Target, a DUF771 domain-containing protein from Staphylococcaceae: MQKLTATIPIPENYVMITKVEYEELQKNTLLGKYLTLQGLVELTGKSKPWLDEKLLSHPRRMKDIESFTHFPQSRGDKWAFKEKEMRDYLDKNFLDILRG

Starting nanobody, numbered sequentially along its chain: QWQLVESGGGLVQAGGSLRLSCTASGFTFSDYIMGWYRQTAGNEREWVAFIMRYDATKYADSVKGRFTISRDNAKNTVYLQMNSLKPEDTAVYYCAAQDFDDFGKDWYWGQGTPVTVSS

All structures and outcomes below are computed predictions, and none has been checked by experiment.

## Candidate 1

What does K58Y/K105Q do to the starting binder, the first parent?

Result: The candidate ranks lower and is dropped. In the parent, K58 in CDR2 lies against target F71, while K105 in CDR3 sits near the like charge of target K78. Glutamine should ease that repulsion, but the variant cannot be placed reliably, leaving the decline unexplained.

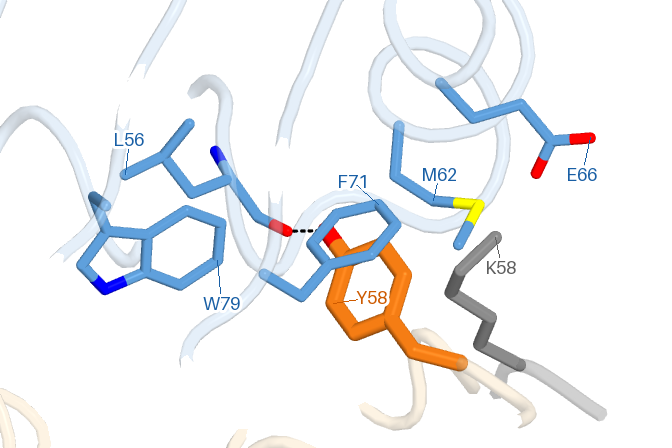
Binder K58Y near target M62, E66 and F71, with the old side chain gray, the new one orange and target residues blue. Throughout, dashed lines are the polar contacts of just the one model drawn; a bond that most other predictions lack is treated as absent in the text.

## Candidate 2

How does the binder fare with M52H/K105E?

Result: The pair is predicted to be harmful, so the parent stays. Its M52 in CDR2 touches target S57, F71 and W79. Polar histidine may suit this largely aromatic patch poorly, outweighing any attraction between the new glutamate and target K78, though there is no dependable pose to check.

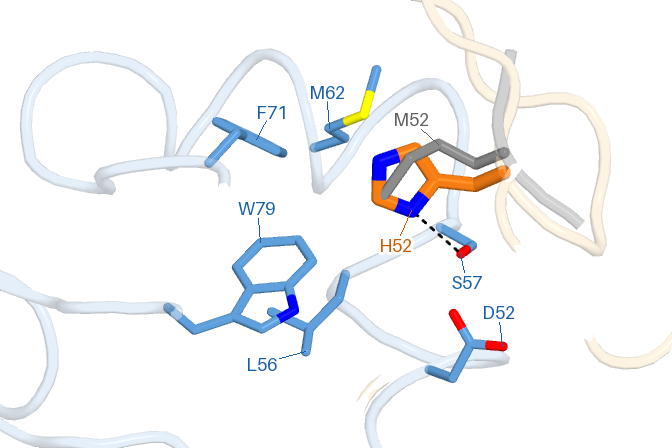
Binder M52H among target S57, M62, F71 and W79.

## Candidate 3

Where does F50K/F100D rank?

Result: It ranks below the parent and is set aside. Binder F50 in CDR2 rests on target P72 and Q73, and F100 in CDR3 on target L37, K48, D52, L56 and W79. Trading both rings for charges plausibly costs nonpolar packing, but the new contacts are uncertain.

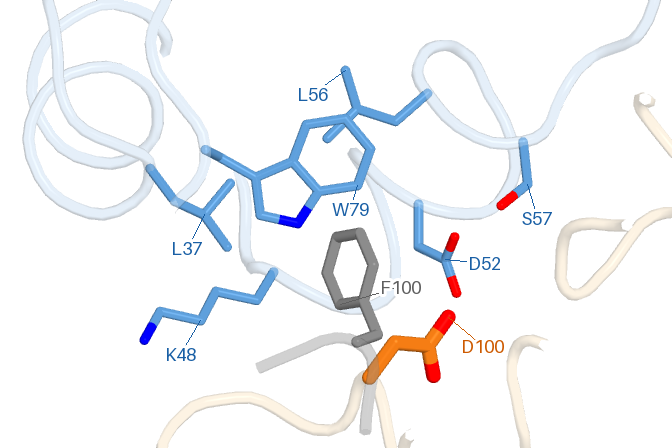
Binder F100D, with the variant laid onto the parent's pose, near target L37, K48, D52 and W79.

## Candidate 4

What follows from K58Y/F100R?

Result: Predicted affinity decreases, and neither replacement is kept. Arginine at binder position 100 could in principle pair with target D52, but it would also bring positive charge near target K48 and remove a hydrophobic ring. No trustworthy pose emerges, and the tyrosine may share the blame.

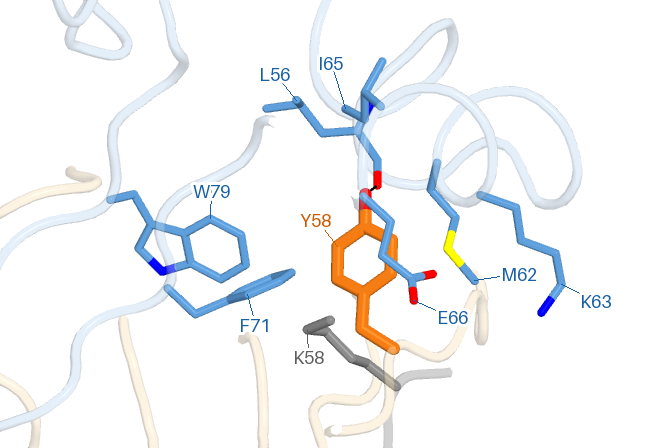
Binder K58Y beside target M62, K63, E66 and F71.

## Candidate 5

What is the effect of F103E in CDR3?

Result: Predicted affinity increases greatly, and this candidate becomes the parent. The phenylalanine only grazes target Q38 and K48, whereas glutamate forms a salt bridge with K48. An acid probably suits this polar spot better than an underused ring. Elsewhere, binder F50 gains contact with target F71, and binder T57 makes a backbone hydrogen bond to target K63.

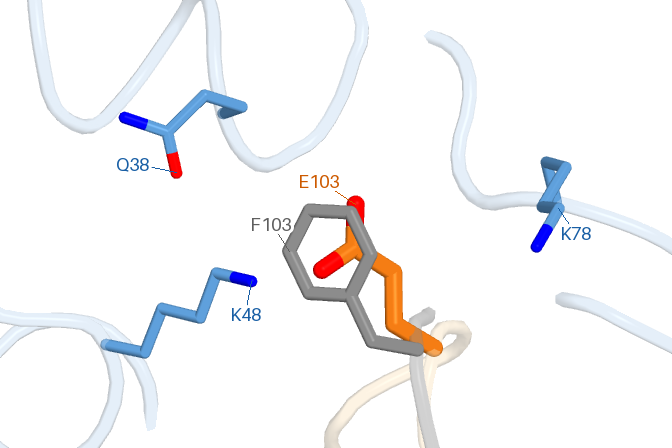
Binder F103E with target Q38, K48 and K78.

## Candidate 6

How does I33L/W107V compare with the parent?

Result: It is computed to be highly unfavorable and is discarded. Binder I33 in CDR1 has no stable contact, but W107 in CDR3 covers target Q73, S74 and R75, with a backbone hydrogen bond to R75. Losing that broad ring is the likelier cause, although the variant's placement is unresolved.

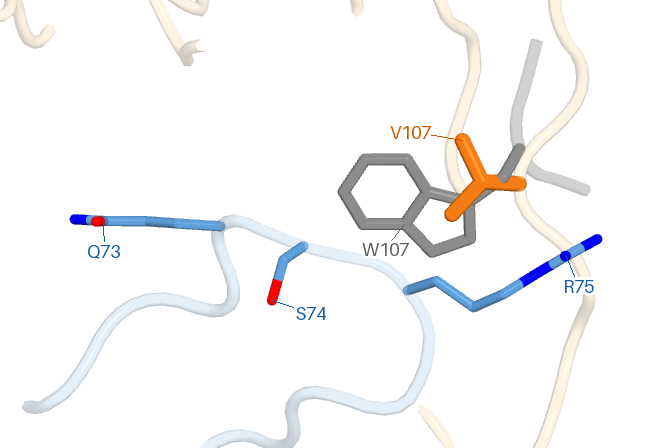
Binder W107V beside target Q73, S74 and R75.

## Candidate 7

What happens with A56F/K58H, both in CDR2?

Result: The pair is predicted to be damaging and is not retained. Binder A56 touches target S57 and M62 and shares a backbone hydrogen bond with S57. Phenylalanine meets target M62, K63 and E66 but lacks that bond, while histidine preserves the contact with target F71. Binder Y54 and T57 lose their links to target D52 and K63, respectively, so the added bulk may displace the loop.

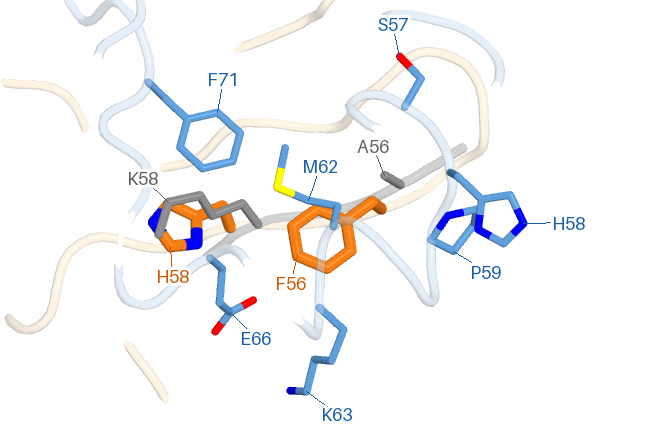
Binder A56F/K58H near target S57, M62, K63, E66 and F71.

## Candidate 8

How does W107E alone affect the binder?

Result: The candidate ranks lower, so tryptophan stays. Glutamate touches target R75 and hydrogen-bonds to its backbone, but gives up the packing on Q73 and S74. Covering this target loop appears to matter more than offering its arginine an opposite charge.

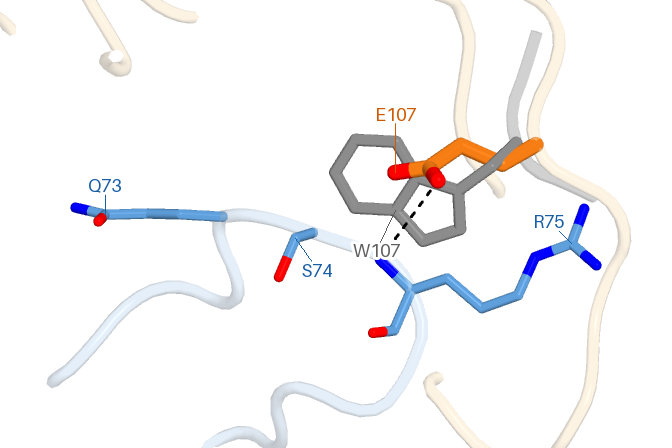
Binder W107E with target Q73, S74 and R75.

## Candidate 9

What does F50W/D102I do?

Result: Predicted affinity decreases sharply, and the parent stands. Binder D102 in CDR3 touches and hydrogen-bonds to target K78 and W79, while isoleucine holds no lasting contact. Tryptophan at 50 extends from target F71 to P72 and Q73, but binder framework residues Y37 and W47 stop packing against Q73. Lost polar bonds, crowding or both could be responsible.

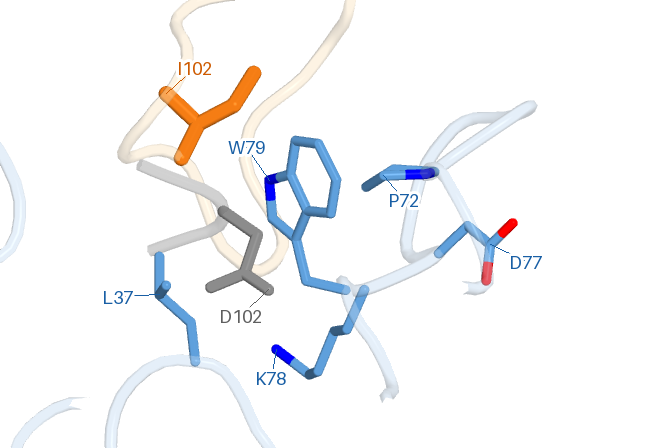
Binder D102I near target L37, K78 and W79.

## Candidate 10

Where does I33Y/G104D rank?

Result: It ranks higher and becomes the parent. Neither original residue engages the target steadily. Now tyrosine in CDR1 lies against target D52 and W79 and hydrogen-bonds to D52, while aspartate in CDR3 forms a salt bridge with target K78. Both seem to put idle positions to use, so neither gets sole credit. Other contacts shift, with binder Q98 reaching target P72 and binder W47 leaving target Q73.

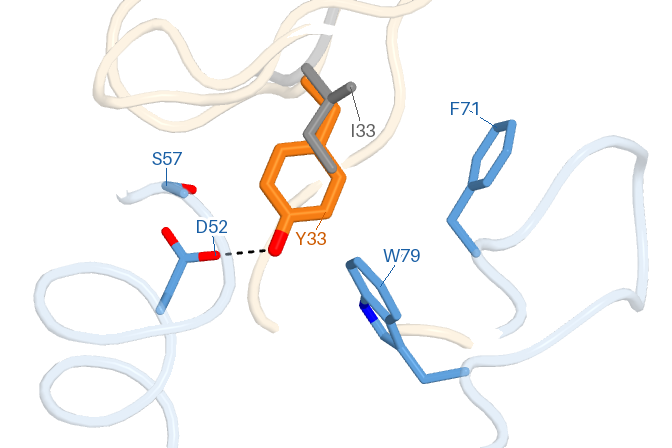
Binder I33Y among target D52, S57, F71 and W79.

## Candidate 11

What follows from D106S in CDR3?

Result: The replacement is computed to be unfavorable and is dropped. The parent's aspartate forms a salt bridge with target R75, whereas neutral serine finds no regular partner. Some packing is gained and some lost elsewhere, but the missing charge pair is the simplest explanation.

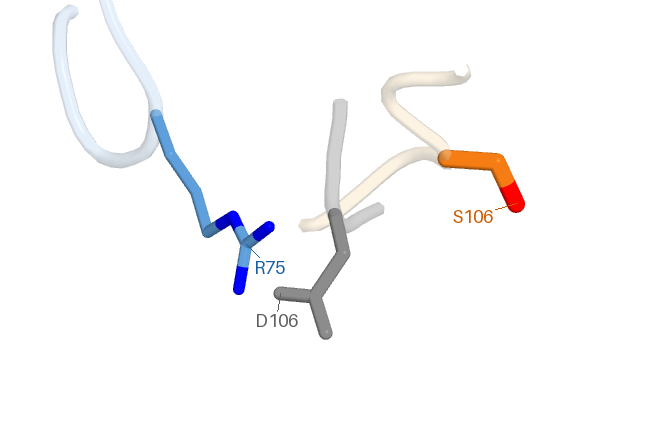
Binder D106S and target R75.

## Candidate 12

How does the binder fare with R53N/E103R?

Result: It ranks far lower, leaving the parent in place. Binder R53 in CDR2 has a salt bridge to target D52, which asparagine reduces to a hydrogen bond. Binder E103, in this parent, lies against target L37 and K78 and bonds to the W79 backbone. Arginine keeps none of this, perhaps repelled by the target's lysines. Either charge change could contribute.

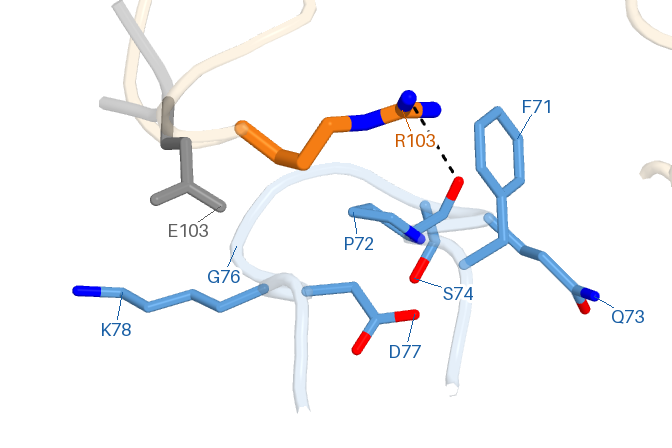
Binder E103R near target P72, Q73, S74, D77 and K78.

## Candidate 13

What is the effect of D101Q in CDR3?

Result: It is predicted to be very harmful, so aspartate remains. Both residues make a backbone hydrogen bond to target K48, and glutamine even adds contact with target P49. The contacts do not explain the drop, though losing a negative charge near the lysine may matter.

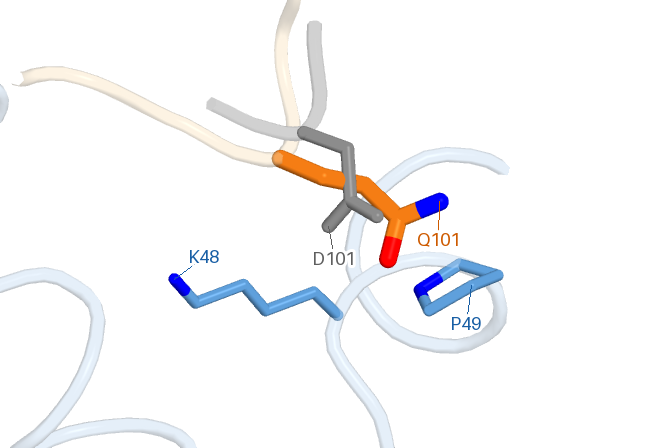
Binder D101Q beside target K48 and P49.

## Candidate 14

How does F100L compare with the parent?

Result: Predicted affinity decreases steeply, and phenylalanine is retained. Its ring lies on P49 and D52 of a target helix. Leucine touches target L37, D52 and W79 instead, and binder D101 loses its backbone bond to target K48. Hydrophobicity alone seems insufficient, and the flat ring may help position CDR3.

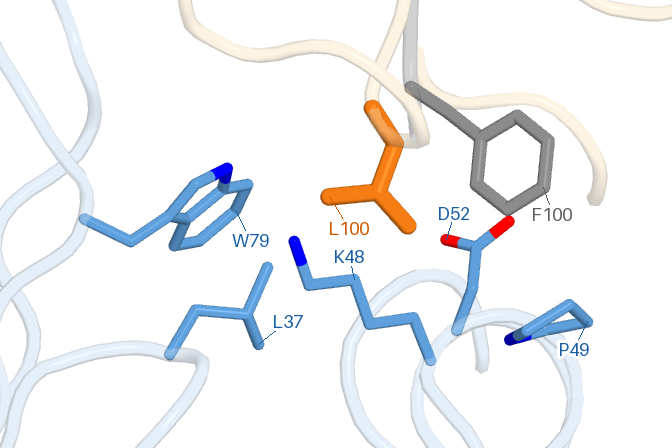
Binder F100L among target L37, P49, D52 and W79.

## Candidate 15

What happens with M52V?

Result: The replacement is predicted to be severely damaging and is discarded. Methionine reaches target S57, M62 and W79, but the shorter, branched valine reaches only S57. Binder R53 and A56 lose their backbone bonds to S57, and binder K58 loses its salt bridge with target E66. Filling this site apparently helps seat the whole of CDR2.

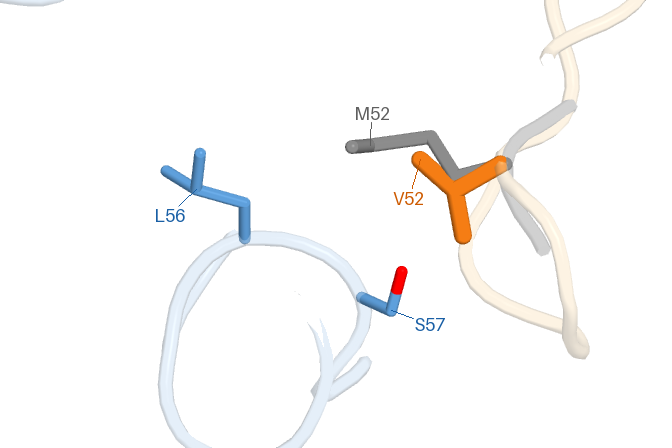
Binder M52V, with the old binder laid onto the new pose, near target L56 and S57.

## Candidate 16

What does F100T do?

Result: This candidate ranks far below the parent and goes no further. Small, polar threonine probably cannot replace the ring's packing against target P49 and D52. That fits the other replacements tried here, although the modelled complex is too uncertain to show new contacts.

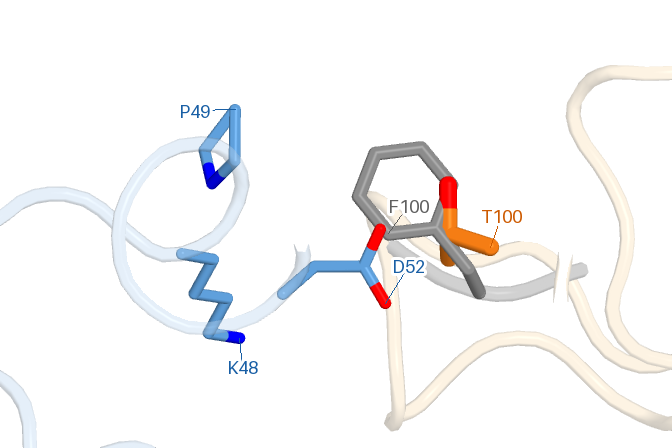
Binder F100T with target K48, P49 and D52.

## Candidate 17

What follows from M52W/D55G, both in CDR2?

Result: The pair is predicted to be advantageous and gives the new parent. Tryptophan keeps methionine's contacts with target S57, M62 and W79 and adds F71. Binder D55 only skims target S57 and P59, whereas glycine bonds backbone to backbone with S57. A larger ring may fill the hydrophobic patch while flexible glycine lets the loop approach, but their shares cannot be separated.

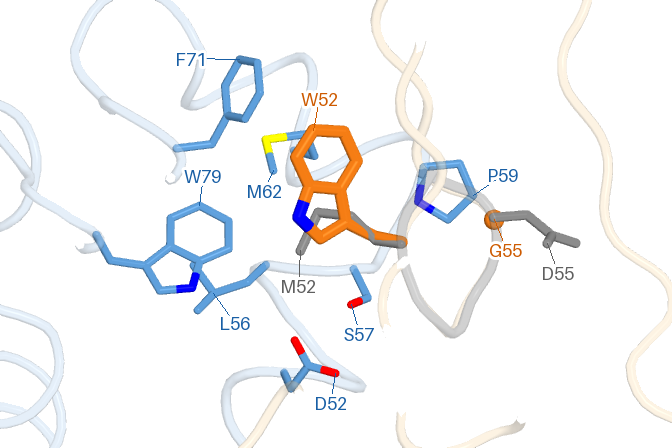
Binder M52W/D55G near target S57, P59, M62, F71 and W79.

## Candidate 18

Where does W52L/W107E rank?

Result: It ranks much lower, and both tryptophans stay. Leucine holds target S57 and F71 but loses M62 and W79, and the backbone bonds from binder R53 and G55 to S57 disappear. Glutamate trades packing on target P72, Q73 and S74 for a salt bridge with R75. That charge pair seems unable to offset the combined loss of aromatic surface.

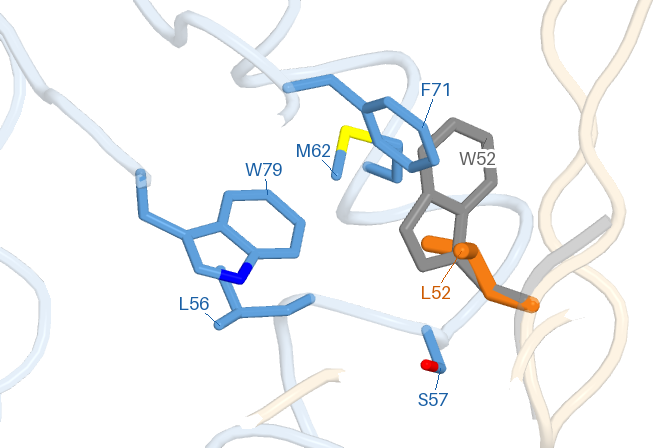
Binder W52L among target S57, M62, F71 and W79.

## Candidate 19

How does the binder fare with W52V/K58Y?

Result: The pair is computed to be strongly unfavorable, so the parent is kept. Valine is probably too short for the patch that W52 covers, and tyrosine cannot reproduce the salt bridge from binder K58 to target E66. The variant has no reliable pose, so this reasoning rests on the parent's contacts and the earlier valine.

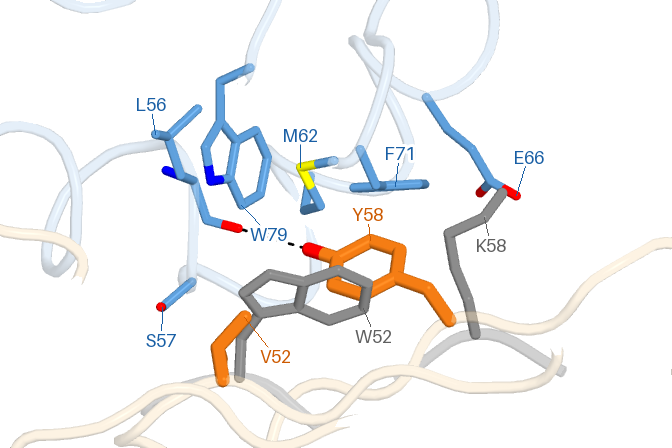
Binder W52V/K58Y near target S57, M62, E66, F71 and W79.

## What the predictions favor

The best design is candidate 17, which carries I33Y/M52W/D55G/F103E/G104D and ranks far above the start.

Its sequence: QWQLVESGGGLVQAGGSLRLSCTASGFTFSDYYMGWYRQTAGNEREWVAFIWRYGATKYADSVKGRFTISRDNAKNTVYLQMNSLKPEDTAVYYCAAQDFDDEDKDWYWGQGTPVTVSS

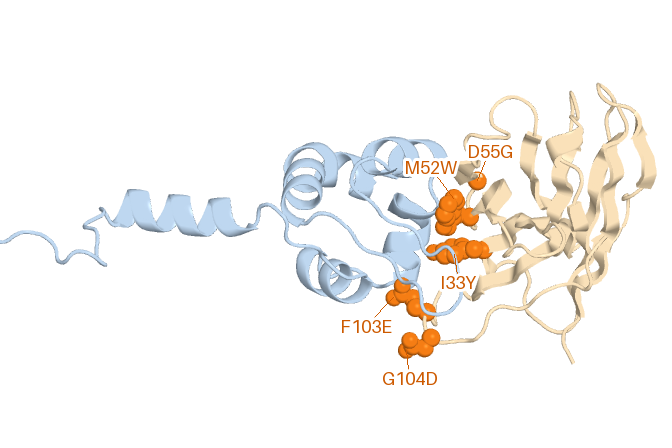
The whole final complex, with the target pale blue, the binder pale orange and side chains that differ from the start as orange spheres.

The predictions favor broad aromatic side chains at the main packing sites. Binder W52 covers target M62, F71 and W79, binder F100 rests on the target helix at P49 and D52, and binder W107 spans the target loop from P72 to S74. Binder Y33 adds packing and a hydrogen bond at target D52, though its benefit is seen only together with D104.

Around these rings, the favored charges complement the target's. In CDR3, that means acids at 101, 103, 104 and 106, facing a surface bearing target K48, R75 and K78. In CDR2, it means R53 and K58 opposite target D52 and E66, with small residues at 55 and 56 where the backbone meets target S57. The evidence for these CDR2 choices, and for keeping binder D102, comes only from paired replacements.

By the same predictions, a binder should avoid smaller side chains at 52, 100 and 107, neutral or positive replacements for the CDR3 acids, and probably bulk at 56. A new contact is a poor trade when it costs aromatic packing or the backbone bonds to target S57.